Q: The target is a GST N-terminal domain-containing protein from Fusarium, possibly just one domain of it, and the binder is a 93-residue minibinder.

Target: MKLYDAPASNPMVVRLFVLERGGITLDVETIDTMNMENRGLEYRKINPRGEVPALVLDNDFVLTEVTAICEYFDSGTSLL

Starting binder: DIRDSPNYHELLLARNGERRLRIEIRIVGGRLILDFIFEERGRVEALIRIIGEEPDDPSLNAEAQFMLYATNEENAREFIRALREAMRIARAQ

Computed backbone of the complex, before any changes:
Amino acid sequence: MKLYDAPASNPMVVRLFVLERGGITLDVETIDTMNMENRGLEYRKINPRGEVPALVLDNDFVLTEVTAICEYFDSGTSLL
Amino acid sequence: DIRDSPNYHELLLARNGERRLRIEIRIVGGRLILDFIFEERGRVEALIRIIGEEPDDPSLNAEAQFMLYATNEENAREFIRALREAMRIARAQ
């Protein structure tokens, strides 16, 4: 599993959740939002909205909202 | 308007149609205030409030104050407990 991250509050909430829950194996890749890498063609293939965070699961499914990511880690249930 | 000041920041946590869960982050009276807010078609409900201690560096804007607040392990645990509860309440709406 890979988390796309940046030095901003939204992806930080996901990282805090991971650390406090424990027992999660996660690759973290930092996107260079200062040079707008998140709006580039390559990243938008992963997340068309060009936002961080984004979690790519081992089956290539992508979760792009903070609560969906956190709920996946807790119970495999997502969405409001 | 406080939303245009360095003392306000907002995090959108979830969106499903007209339903939103967000955090309002504010500096009020030198204290960090975190409000977990549920919205649906203009209805606004504050679910949970965290009131922090006076920040160590009052020159930082609300987002930076929140990020600094969360570097403390007890604060991070408190925040994550509140996040879990807010998600549970929002799902039940």

Where is the site?

A: Mostly on the target's helices, from Ser9 to Arg21 and from Val66 to Asp74, with nearby loop residues such as Ala8 and Glu65. All structures and outcomes here are computational predictions, not experimental measurements.

Q: What does E63M/R84L do to the starting design?

A: Binder Glu63 hydrogen-bonds to target Ser9, while binder Arg84 rests on target Phe17 and forms a salt bridge with Asp74. The modelled interaction gets much weaker, with no reliable placement of the binder. Hydrophobic side chains cannot make those polar bonds, so either replacement could be responsible.

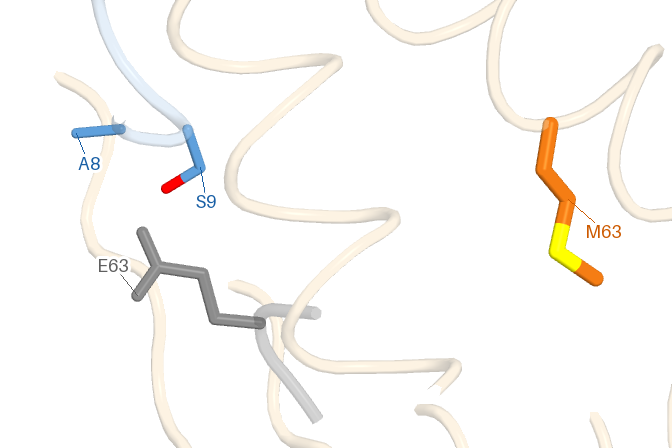
E63M beside target Ala8 and Ser9, with the old side chain gray, the new one orange and target residues blue. Dashes in these pictures mark polar contacts in a single prediction; the description keeps to bonds found in a majority of the models.

Q: And R19Y/A76E/R84Y?

A: Binder Arg19 has no lasting contact, Ala76 grazes target Leu16 and Glu20, and binder Arg84 pairs with target Asp74. The variant ranks far lower and its binding mode is uncertain. Losing the salt bridge may matter, as may putting an acid near target Glu20.

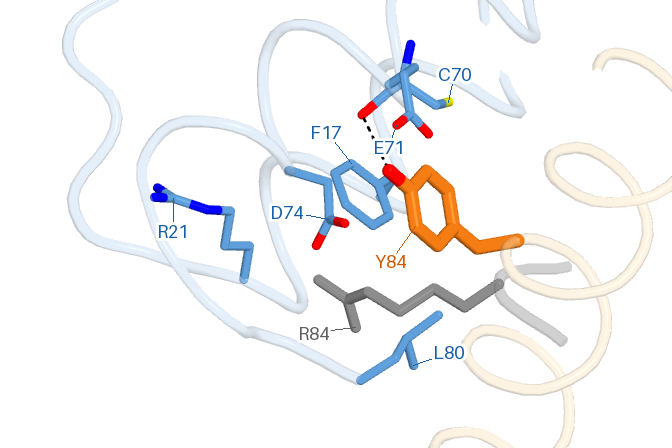
R84Y with target Phe17, Arg21, Glu71 and Asp74.

Q: How does F66W/M87H fare?

A: Binder Phe66 lies against target Ser9, Met12 and Val13, and binder Met87 against target Thr67, Cys70 and Glu71. The pair is predicted to destabilize the complex severely, leaving no dependable pose. Tryptophan is bulkier and histidine more polar and rigid, so either might fit poorly.

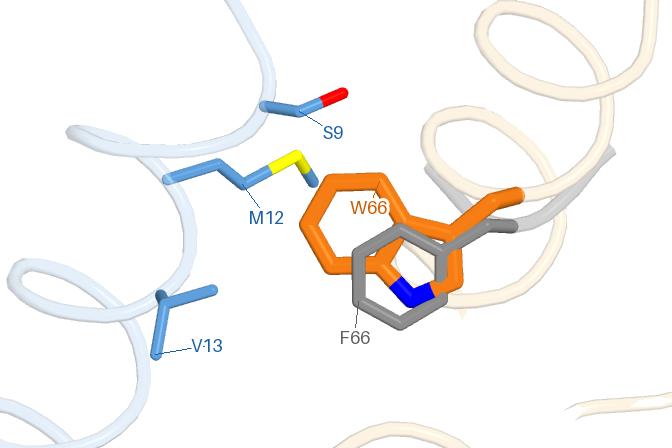
F66W with target Ser9, Met12 and Val13.

Q: What about L21R/F66L?

A: Binder Leu21 only brushes target Thr67, and binder Phe66 covers the patch around target Val13. This is predicted to be highly deleterious, and the model cannot settle on a pose. Leucine may underfill the ring's space, or the new charge may be hard to bury.

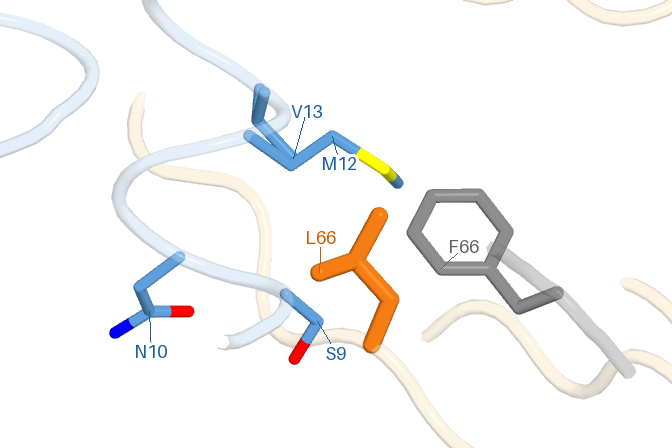
F66L with target Ser9, Asn10, Met12 and Val13.

Q: What happens with L13M/R20E?

A: Binder Leu13 packs against target Val66 and makes backbone hydrogen bonds with Val66 and Thr67; binder Arg20 has no steady partner. The change is predicted to be neutral, so the starting design remains the incumbent, the best so far. Binder Met13 keeps the packing and a backbone bond to target Thr67, suggesting room for a similar hydrophobic side chain.

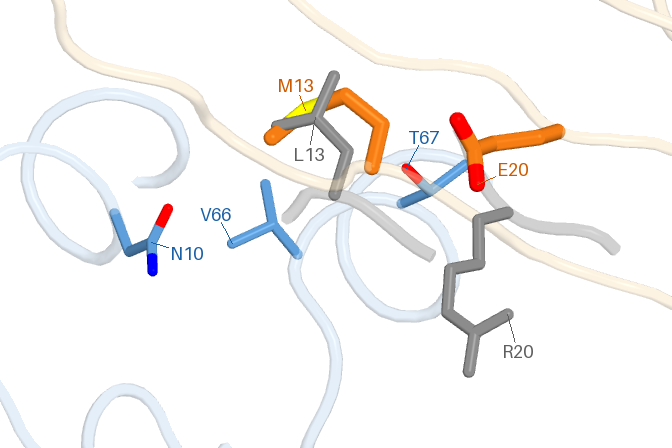
L13M/R20E with target Asn10, Val66 and Thr67.

Q: And N16D/E45H?

A: Neither Asn16 nor Glu45 of the binder touches the target consistently. The modelled interaction becomes far weaker, with no trustworthy pose. The contacts do not explain this.

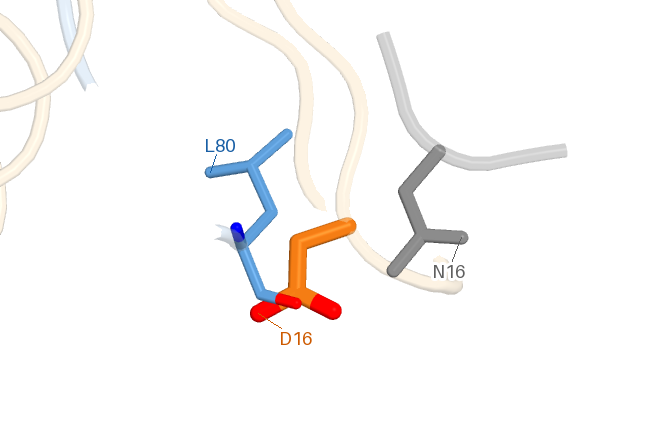
N16D with target Leu80.

Q: What does L21F/A76S do?

A: Binder Leu21 skims target Thr67, and binder Ala76 skims target Leu16 and Glu20. This variant ranks higher and becomes the incumbent. Binder Phe21 now packs against target Thr67, while binder Ser76 only grazes target Leu16. The larger ring plausibly fills a gap, though neither replacement is tested alone.

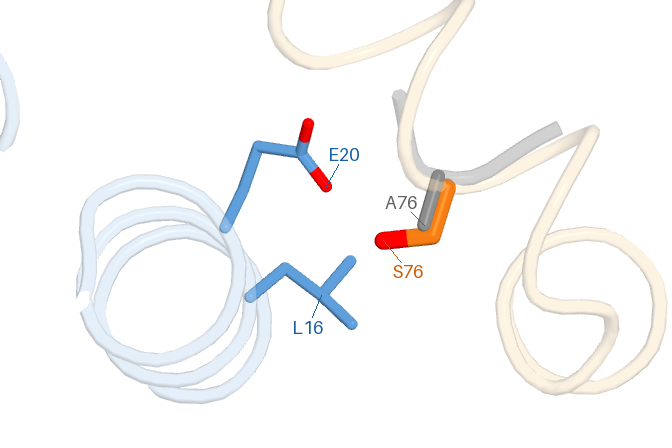
A76S with target Leu16 and Glu20.

Q: What about L11V/V44E/E78K?

A: Binder Leu11 sits against target Ser9 and Asn10; binder Val44 and Glu78 make no regular contact. The set is predicted to stabilize the complex and is carried forward. Binder Val11 keeps the same partners, the other new residues stay clear, and binder Phe66 and Ala70 gain packing on target Met12, with Ala70 also meeting Leu16. The helix may seat better, but the cause cannot be assigned.

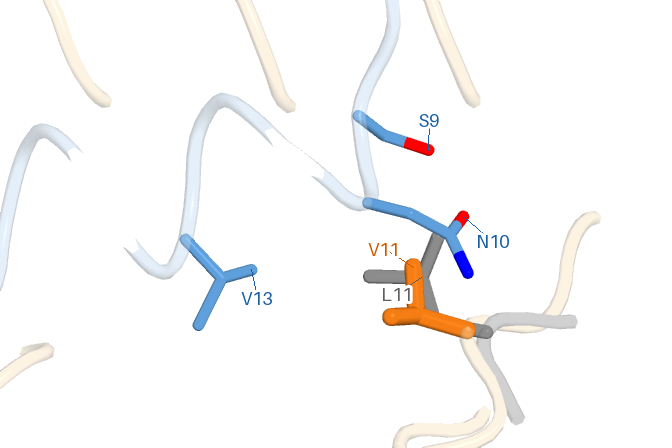
L11V with target Ser9, Asn10 and Val13.

Q: How does L13A/I23Y/E63Q compare?

A: Binder Leu13 holds target Val66 and Thr67, binder Ile23 brushes target Val13, and binder Glu63 bonds to target Ser9. The variant ranks much lower. The pose shifts: binder Ala13 and Tyr23 have no stable contact, Gln63 hardly reaches the target, and His9 loses its bond to target Ser9. Loosening the strand and the serine contacts together probably lets the binder slide.

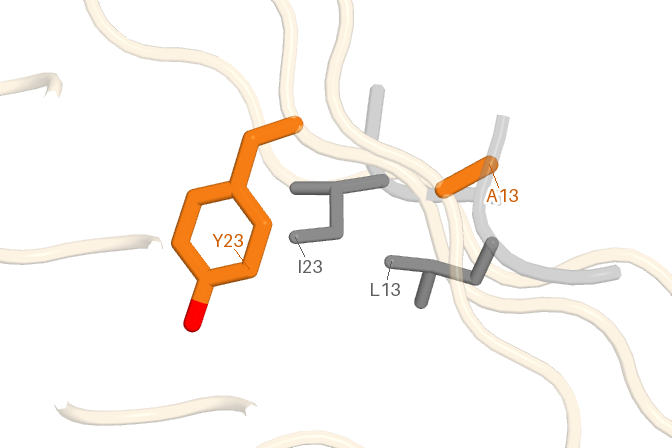
L13A/I23Y, with no target residue near enough to draw.

Q: And R15K/E63K/F66Q?

A: Binder Arg15 makes a backbone hydrogen bond with target Glu65 and lies near the like charge of Arg49. Binder Glu63 and Phe66 both meet target Ser9. The combination is predicted to be strongly deleterious, with no convincing pose. Lysine cannot accept hydrogen bonds as glutamate does, and glutamine likely suits target Met12 and Val13 poorly.

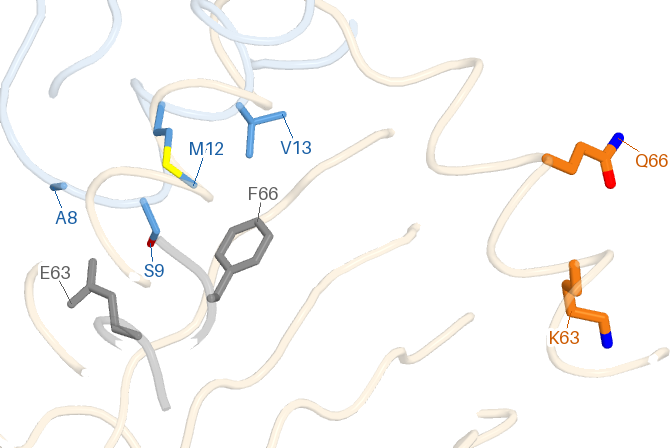
E63K/F66Q with target Ala8, Ser9, Met12 and Val13.

Q: What happens with R15Q/E63G?

A: Binder Arg15 bonds to target Glu65, and binder Glu63 to both the backbone and side chain of target Ser9. The modelled interaction gets weaker. Binder Gln15 just grazes target Glu65, and binder Gly63 loses contact. Any relief from repulsion near target Arg49 apparently fails to offset the missing bonds.

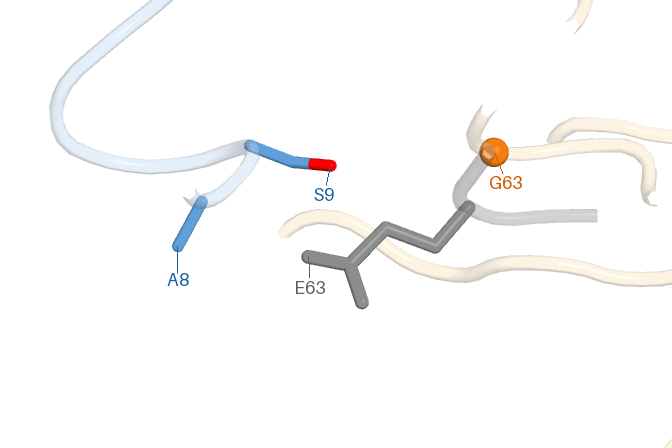
E63G with target Ala8 and Ser9.

Q: What about F66N/I80Y?

A: Binder Phe66 covers target Ser9, Met12 and Val13, while binder Ile80 rests on target Leu16, Phe17 and Glu20. The pair is predicted to destabilize the complex greatly. The binder adopts a different pose, with Asn66 out of contact and Tyr80 against target Phe17, Glu20 and Arg21. Trading a packed ring for a small polar group is the likelier cause.

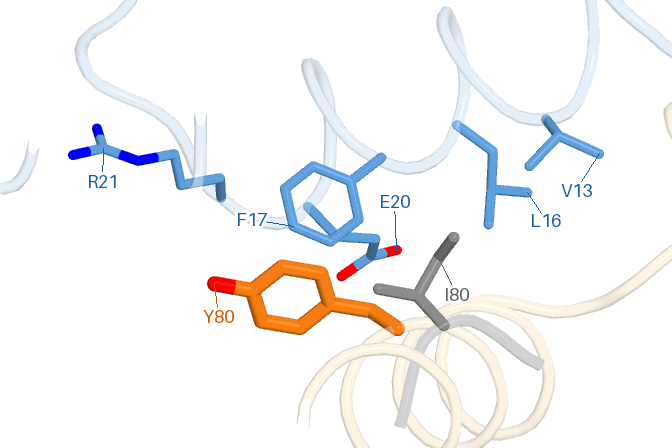
I80Y with target Leu16, Phe17, Glu20 and Arg21.

Q: How does I23V/F66W fare?

A: Binder Ile23 lightly touches target Val13, which binder Phe66 also packs against. The variant ranks lower. Binder Val23 loses contact, and Trp66 keeps the old ring's partners, but Glu63 loses its bond to the backbone of target Ser9, and binder Leu13 loses a bond to target Thr67. The bigger ring may nudge its neighbors out of place.

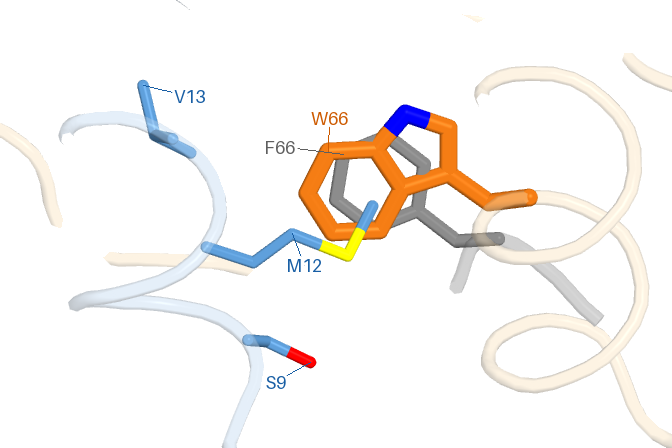
F66W with target Ser9, Met12 and Val13.

Q: And R22F/I80Y?

A: Binder Arg22 has no steady contact, and binder Ile80 lies on target Leu16, Phe17 and Glu20. The modelled interaction gets stronger, making this the incumbent. Binder Phe22 stays off the target, while Tyr80 spans target Phe17, Glu20 and Arg21. Binder Ser76 gains a hydrogen bond to target Glu20, and binder Met67 reaches target Pro7, although binder Arg84 now lies near the like charge of target Arg21. Tyrosine plausibly suits this mixed aromatic and charged patch, which points to F66N as the earlier problem, but R22F may contribute indirectly.

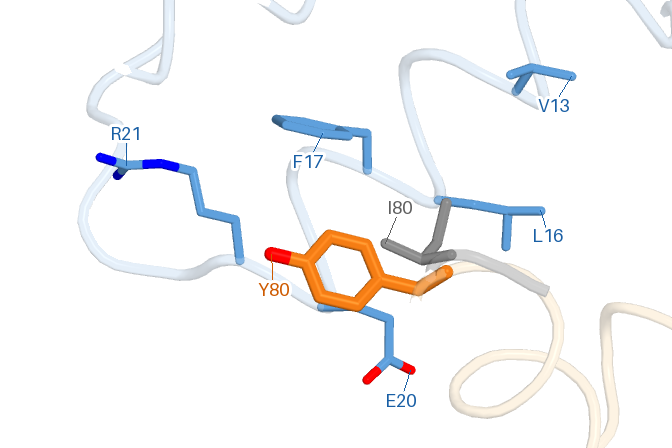
I80Y with target Leu16, Phe17, Glu20 and Arg21.

Q: What does A14R/E74R do?

A: Binder Ala14 packs against target Thr67, and binder Glu74 has no lasting partner. The change is predicted to be deleterious. Binder Arg14 merely brushes target Glu65 and Thr67, and binder Arg74 finds no partner either. A long, charged side chain may fit poorly where alanine sat closely.

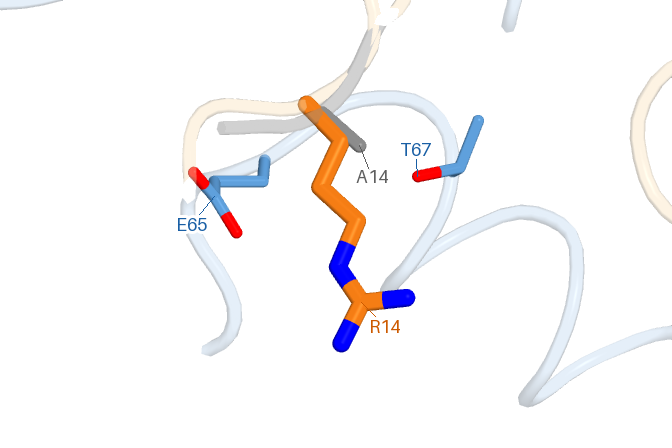
A14R with target Glu65 and Thr67.

Q: What about F79Y/L83G/R91Q?

A: Binder Phe79 packs on target Val13 and Leu16, binder Leu83 grazes target Val13 and Phe17, and binder Arg91 forms a salt bridge with target Glu71. The variant ranks far lower and has no reliable pose. Burying a hydroxyl, weakening the helix with glycine and removing the salt bridge could each contribute.

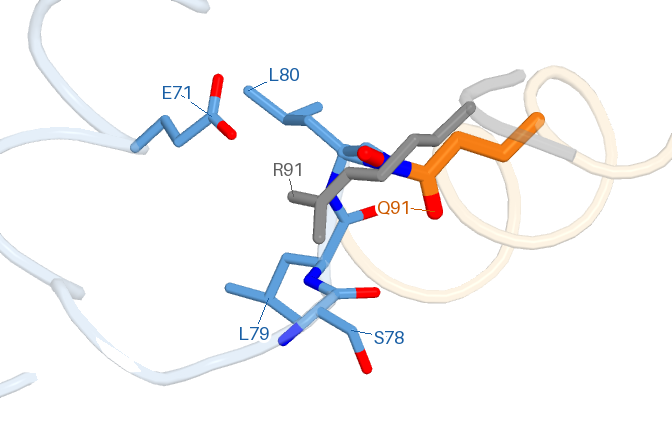
R91Q with target Glu71, Ser78, Leu79 and Leu80.

Q: Which design is best overall?

A: The one carrying L11V/L21F/R22F/V44E/A76S/E78K/I80Y. It ranks far higher than the start, and its interface is predicted with confidence.

Final binder: DIRDSPNYHEVLLARNGERRFFIEIRIVGGRLILDFIFEERGREEALIRIIGEEPDDPSLNAEAQFMLYATNEENSRKFYRALREAMRIARAQ

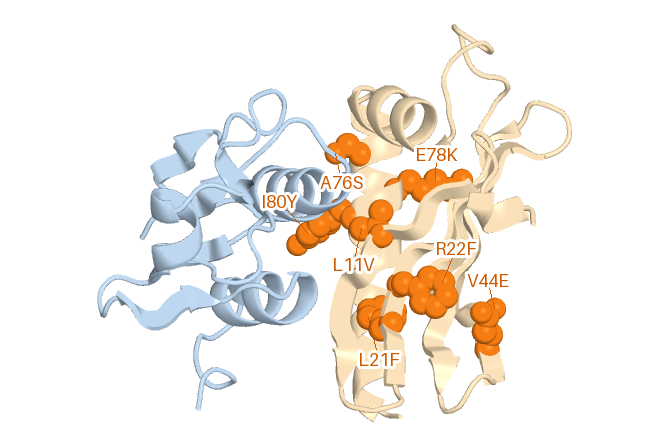
The final complex, with the target pale blue, the binder pale orange and side chains that differ from the start as orange spheres.

Q: What does this target want from a binder?

A: The predictions favor hydrophobic packing bordered by polar bonds, though every variant combines replacements, so individual preferences are inferred. Binder Phe66, Met67, Ala70 and Phe79 cover the patch around target Met12, Val13 and Leu16, and Tyr80 extends that cover to target Phe17, Glu20 and Arg21. Along target Val66 and Thr67, the favored arrangement is a backbone-bonded strand with leucine or methionine at binder position 13 and a small residue at 14, supported by binder Phe21.

Around this, the best design has binder His9 and Glu63 bonding to target Ser9, binder Arg15 to target Glu65, and binder Ser76 to target Glu20. Binder Arg77, Arg84 and Arg91 pair with target Glu20, Asp74 and Glu71, respectively.

The predictions argue against replacing binder Phe66 or Glu63, removing Arg84, shrinking Leu13 to alanine or putting arginine at 14. Positions away from the interface also deserve care, since changes there can weaken the modelled complex too.